Tuning a minibinder against D-aminoacyl-tRNA deacylase

A phenylalanine sits in a loop of our target, offering a binder a broad aromatic surface beside a sheet with an open edge. The target is D-aminoacyl-tRNA deacylase from Azoarcus sp., and the binder has 64 residues. Every structure and outcome here is computed, with no measured affinity behind it.

The target sequence: MMALLQRVTRARVTVDGATTGEIGTGLLALVCAEQGDTEAEADKLLAKLLKLRVFADEGGRMNRSLQEVGGGLLVVSQFTLAADTSGGNRPSFANAAPADTGRALYEHFVARARAQHGEVATGRFGAMMQVELVNDGPVTIPLRIPPASAA

The starting binder: SSDLDANSYIKITFRKDDDGNPVVTITVKTPDGEEKTATVTADPGDPNGYRDFFEALIAVLRAA

The two are predicted to dock like this:
Amino acid sequence: MMALLQRVTRARVTVDGATTGEIGTGLLALVCAEQGDTEAEADKLLAKLLKLRVFADEGGRMNRSLQEVGGGLLVVSQFTLAADTSGGNRPSFANAAPADTGRALYEHFVARARAQHGEVATGRFGAMMQVELVNDGPVTIPLRIPPASAA
Amino acid sequence: SSDLDANSYIKITFRKDDDGNPVVTITVKTPDGEEKTATVTADPGDPNGYRDFFEALIAVLRAA
């Protein structure tokens, strides 16, 4: 399971002109499940995300996690992109999970995030989305937990 | 440092083209009001297309 993390001072998602989720200072997480992913990969990815030290301490060093600063987490699925490309002679997204699996893992990731973190907002899975943000940095961090079948 | 204190506004649009292929458009507005747009698309014929798409998205966001 992959995530792209962008540190922000604020971010929001709109669908058809309506806000679905919004945060202040925190992380935008663009997530995508891979073929062979399970809830275990989603749980490991979330644990790594929440503990990642990308926020400044009092000395200006990146020694604080999202949880330590009490920042917002905005979770956006990239599965709309993966789920809708199934029509070719070969897989266009060879590593992306099928739509139903991707939806289930996205929903699991969000539910687990809300159980472990105070401020969690989301987009809408499968929708055309607009994401607006003010970057904080930039700090752009890719994360990946390989599928267990790849081990 | 003025560059580290200057934050860009970024708009990411997740959409499909007329053929149903995924398209991500990233618009960056700098603090001085300049606006740049980049489009990142997945090649449906490339077995690495999704990974290349993800890496292109990273590169655009890091440049913002």

That phenylalanine is the target's F93, touched by the binder's P22, A42 and Y50. The binder's first strand pairs with the target's edge from M129 to N135, while its second helix lies across the target's M2, L4, T140 and P142. We compare each mutant with the baseline, the best design so far.

We begin with S8->L, Y50->H and R51->I, which together rank level with the baseline. In the second helix, H50 trades the target's M2 and F93 for N95, A96 and a hydrogen bond to E34. I51 removes a positive charge near the target's R144, and loop residue 8 keeps its backbone bonds to N135. We keep none of these edits.

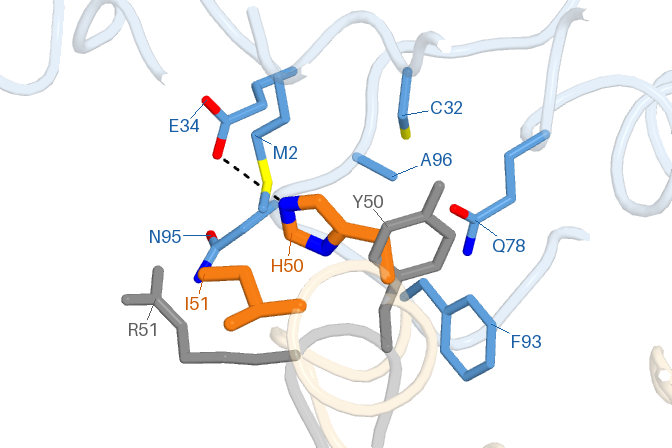
Y50->H and R51->I near the target's M2, C32, E34 and F93, with old side chains gray, new ones orange and target residues blue. These views use one predicted model apiece and draw its polar contacts as dashes; a bond that most other predictions lack is treated as absent in the text.

Y50->D alone has a neutral predicted effect. Aspartate gives up the target's M2 and C32, stays against F93 and hydrogen bonds to the backbone of N95. A polar bond may compensate for the lost ring.

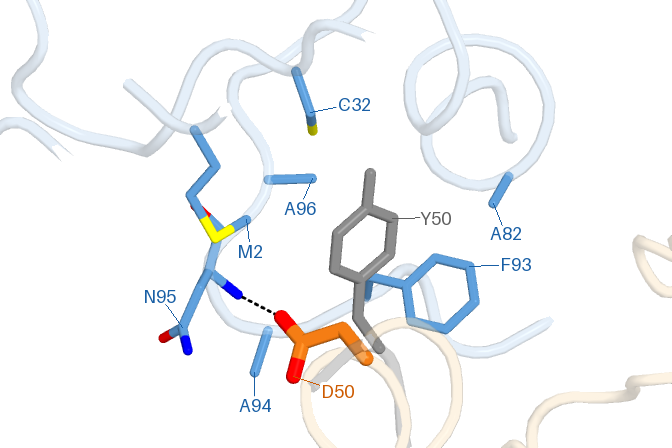
Y50->D beside the target's M2, C32, F93 and N95.

With I12->W and F54->W, the mutant underperforms in silico. On the first strand, W12 leaves the target's L133 for L30 and V131, while helical W54 meets M2, A3 and L4 as phenylalanine did. Two tryptophans may crowd this surface, though we cannot say which matters.

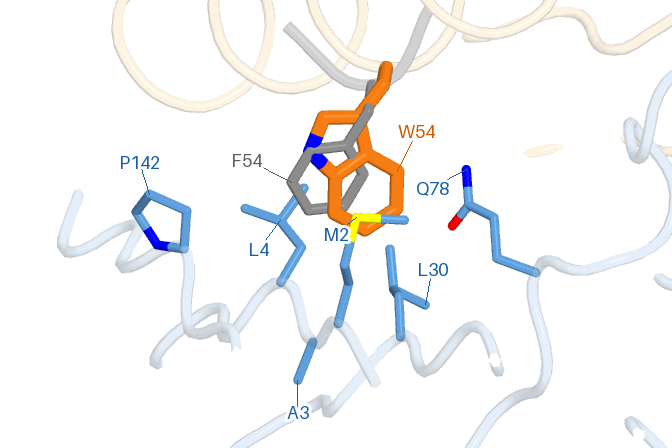
F54->W with the target's M2, A3, L4 and L30.

A42->G with Y50->R leaves the ranking essentially unchanged. The loop glycine loses the target's F93, and arginine reaches C32, A82 and A96. Position 50 seems to accept either charge.

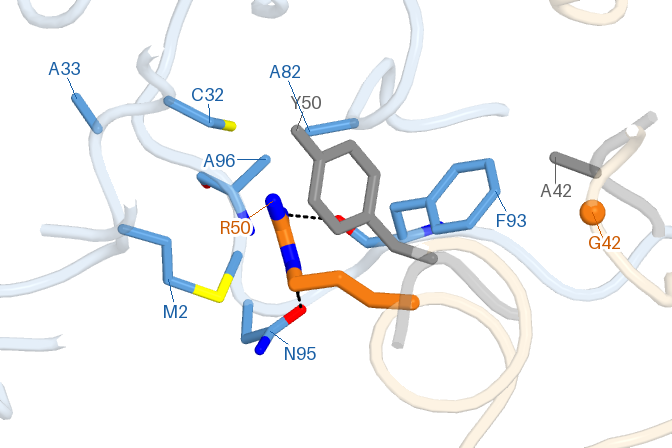
Y50->R and A42->G around the target's C32, A82, F93 and A96.

Next comes A6->R, which outperforms the baseline in silico. Neither residue at this spot in the first helix holds a steady contact with the target. Elsewhere, the binder's D3 reaches the target's T9, and R51 replaces P22, A42 and Y50 against F93. The benefit is presumably indirect, and R6 joins the baseline.

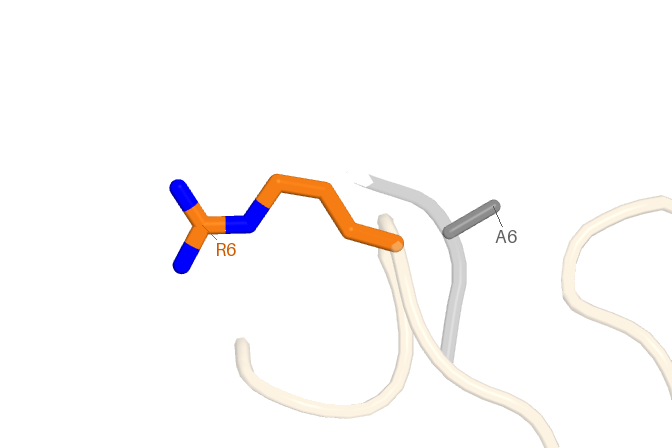
A6->R, with no target residue near enough to draw.

Y9->L, F53->I and L61->E together rank about the same as this new baseline. Strand residue 9 loses its hydrogen bond to the target's E132, and helical I53 picks up Q78. Further along the helix, E61 exchanges the target's L4 for hydrogen bonds to Q6 and T140. Gains and losses may cancel, and the baseline stands.

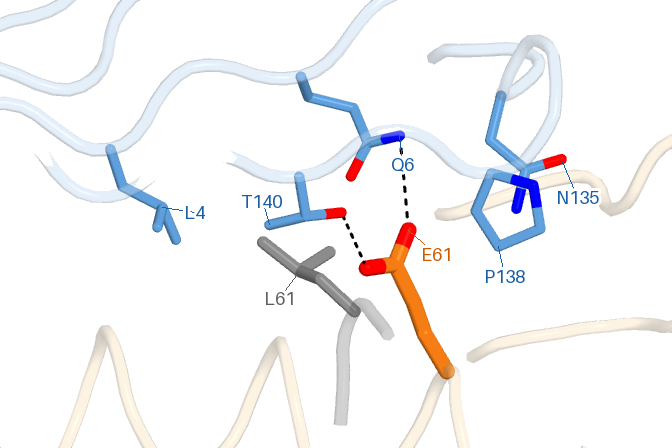
L61->E among the target's L4, Q6, P138 and T140.

S8->L by itself ranks lower. Its backbone bonds to the target's N135 survive, but the binder shifts, and its L4 comes away from the target's V134. Serine may suit this loop better, although the same edit showed no net cost alongside Y50->H and R51->I.

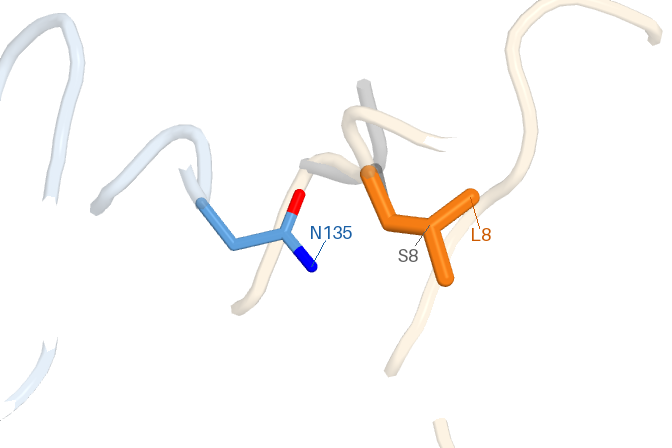
S8->L next to the target's N135.

For Y9->H, T13->N and L61->N, the predicted effect is negative. H9 leaves the target's E132 for V134, and strand residue 13 still only grazes M129 and Q130. N61 swaps the target's L4 for hydrogen bonds to Q6, N135 and T140. The binder also shifts, loosening its first helix from T9 and V134, which may outweigh those new bonds.

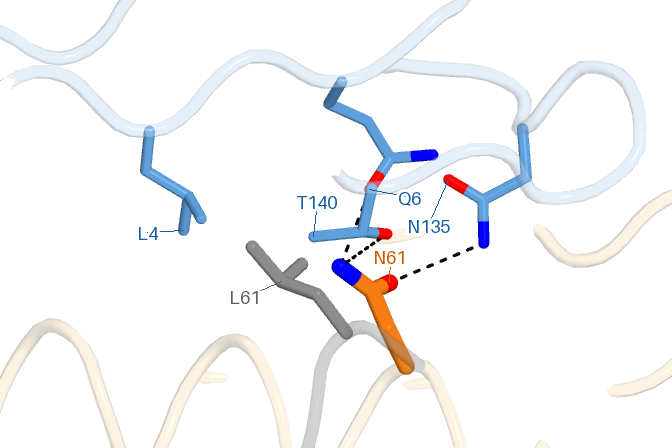
L61->N with the target's L4, Q6, N135 and T140.

The pair L4->F and L61->I underperforms in silico. In the first helix, F4 loses the leucine's contact with the target's V134, and I61 only brushes the target's L4. Both edits remain hydrophobic, so shape may matter at one or both sites.

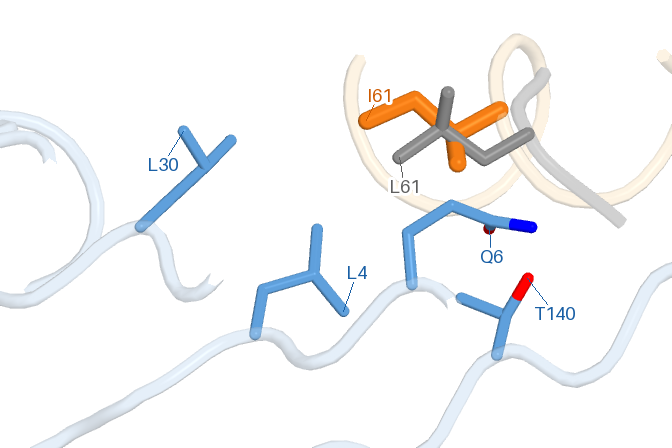
L61->I near the target's L4, Q6, L30 and T140.

We return to Y50->D, now with R6 present, and it ties with the baseline. Here tyrosine rests against the target's A82, whereas aspartate touches F93 and hydrogen bonds to the backbone from A94 through A96. A carboxylate suits backbone amides, yet the added bonds bring no predicted advantage.

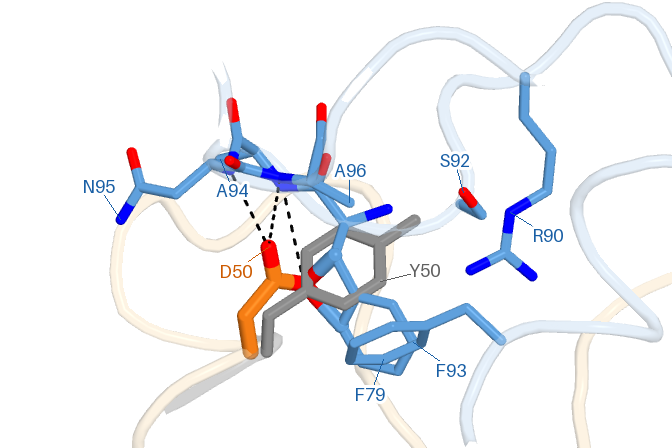
Y50->D beside the target's F93, A94, N95 and A96.

Combining I12->L, Y50->D and R51->T has no clear predicted effect. L12 moves its side-chain contact from the target's L133 to V131. D50 meets F93, while the shorter T51 lets go of it, so the ring may simply change partners. The baseline stays.

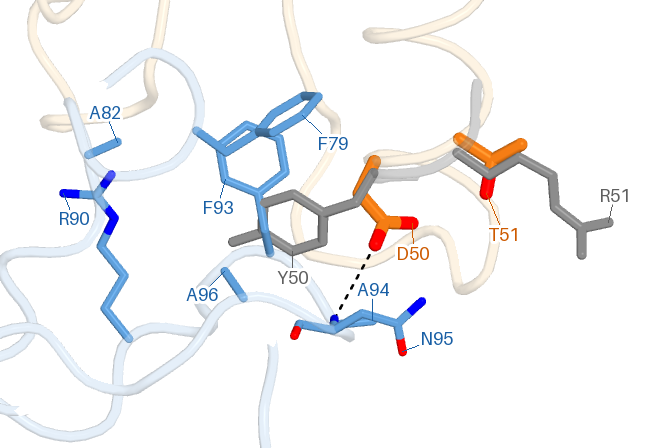
Y50->D and R51->T near the target's A82, F93 and N95.

The mutant with I12->M and V28->I ranks higher. M12 keeps the backbone bond to the target's V131 and turns its side chain from L133 toward V131. Residue 28, on the second strand, has no lasting target contact before or after, and the binder's P22 and A42 replace R51 against F93. Leucine made the same switch at 12 in a level mutant, so that switch alone is no explanation. Flexible methionine may fit better, or I28 may firm up the fold. Both go into the baseline.

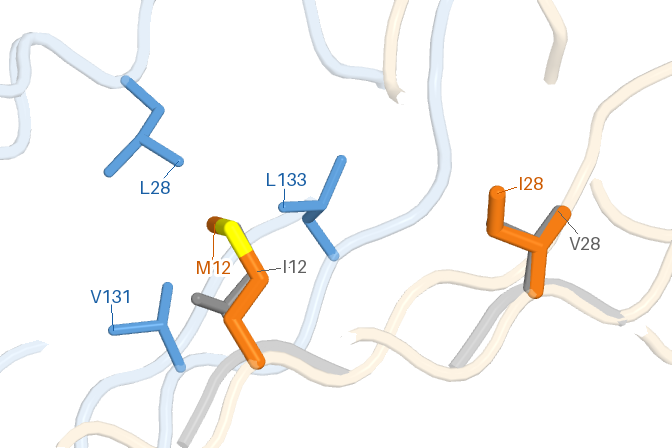
I12->M and V28->I with the target's L28, V131 and L133.

L4->W, P44->V and D46->W have a strongly negative predicted effect. W4 loses the target's V134, and the binder's neighboring D3 loses its salt bridge to R10. In the loop before the second helix, V44 and A42 fall away from F93, while W46, like the aspartate, finds no partner. Weakening two separate patches could explain the size of the drop.

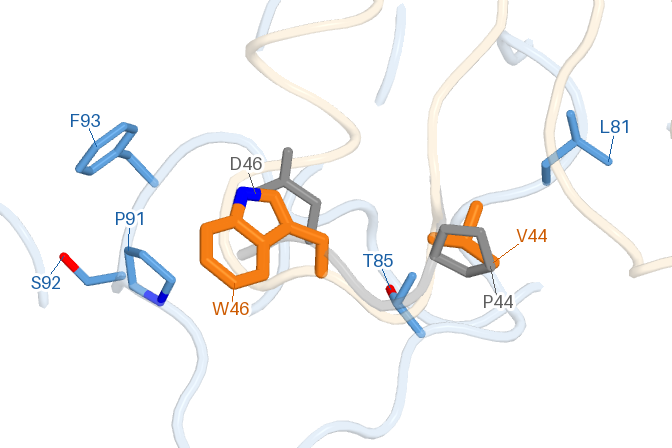
P44->V and D46->W near the target's P91, S92 and F93.

With D43->N, L57->F and A64->D, the design ranks lower. N43 loses a faint contact with the target's F93, and D64, at the chain's end, loses light contacts with N135 and P138. Helical F57 keeps the target's L4 and adds L30, but the binder's F53 leaves F79. The larger ring may disturb its neighbors, though no edit is isolated.

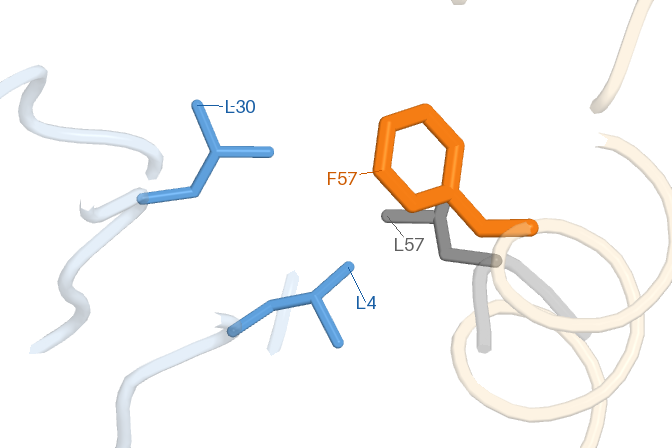
L57->F against the target's L4 and L30.

T13->V, E55->R and L57->I together outperform the baseline in silico. V13 skims the target's M129 and Q130 as threonine did, helical residue 55 stays clear of the target, and I57 retains the target's L4. Elsewhere, the binder's K11 gains a hydrogen bond to Q130, and R51 reaches M2, though it also nears the like-charged R144. The edited residues' own contacts do not explain the gain. We carry all three forward.

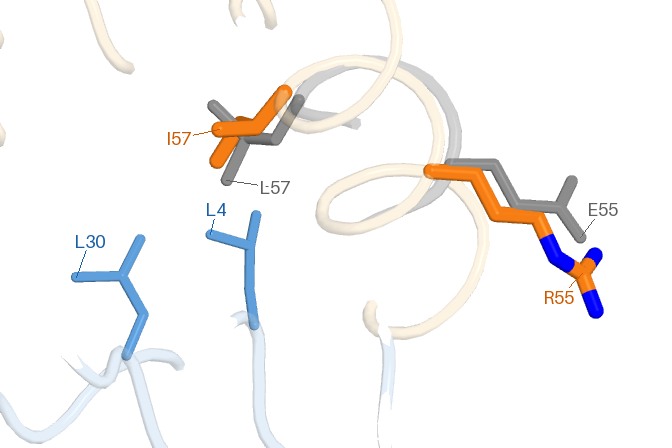
L57->I and E55->R, with the target's L4 and L30.

The combination L4->E, P44->K and I58->V underperforms in silico. E4 gives up the target's V134, and the binder's D3 slips from T9. K44 keeps F93, adding a backbone bond to it and a contact with S92, while helical V58 retains the target's L4, T140 and P142. The loosened first helix is a plausible cause, though valine may also fill its space less well.

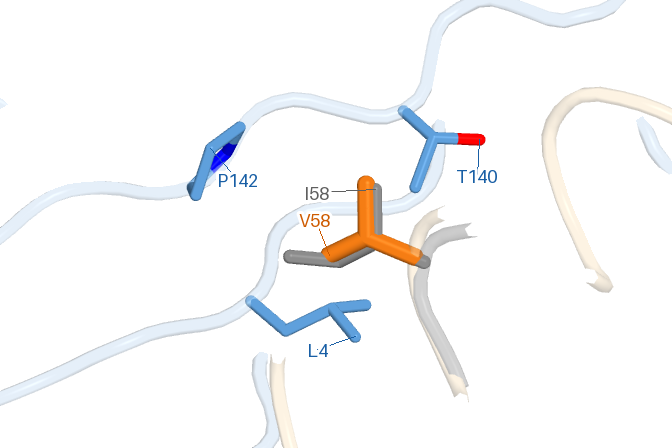
I58->V facing the target's L4, T140 and P142.

Now D3->S, I10->A and R62->Y, a mutant that ranks far lower. S3 loses the hydrogen bond to the target's T9, the salt bridge to R10 and the contact with V134. On the strand, A10 keeps L133 but no longer reaches N135. Helical Y62 preserves the bond to the backbone of T140, although the binder's L4 and L61 both lose their hold. Shortening the side chains at 3 and 10 probably removes useful anchors.

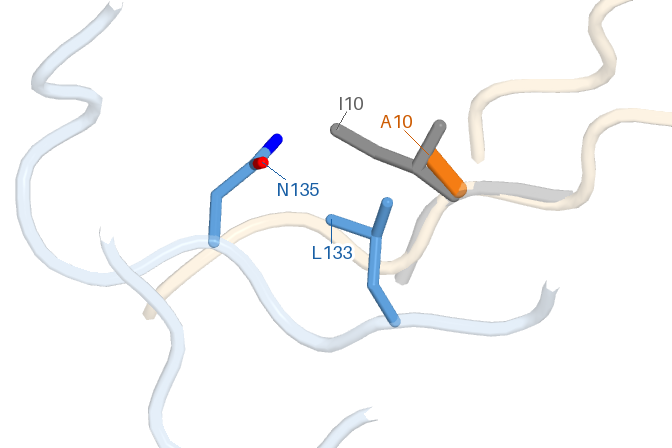
I10->A beside the target's L133 and N135.

The best design overall carries A6->R, I12->M, T13->V, V28->I, E55->R and L57->I. It ranks far higher than the start, and its predicted interface is confident.

Its sequence: SSDLDRNSYIKMVFRKDDDGNPVVTITIKTPDGEEKTATVTADPGDPNGYRDFFRAIIAVLRAA

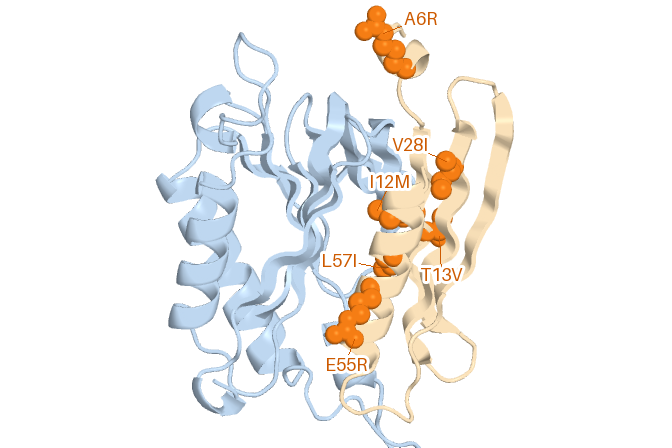
The final complex, with the target pale blue, the binder pale orange and side chains that differ from the start as orange spheres.

So what does this target want? The predictions favor a strand whose backbone pairs with the target's M129, V131, L133 and N135 through binder positions 14, 12, 10 and 8. They favor serine at 8, hydrophobic I10, M12 and F14, and Y9 and K11 to hydrogen bond with the target's E132 and Q130. In the first helix, they favor an acid at 3 for the target's R10 and leucine at 4 for V134. Every mutant replacing that leucine ranks lower, although each carries other edits.

In the second helix, the predictions favor the binder's F54, I57, I58 and L61 covering the target's L4, with R62 bonding to the backbone of T140. The binder's P22, A42 and P44 supply compact nonpolar surfaces for the target's F93, while position 50 tolerates very different side chains. Residues away from the interface also deserve attention, as R6 shows. The predictions argue against adding aromatic bulk at 4, 12, 54 or 57, against trimming 3 and 10 together, and against assuming that extra hydrogen bonds make a better design.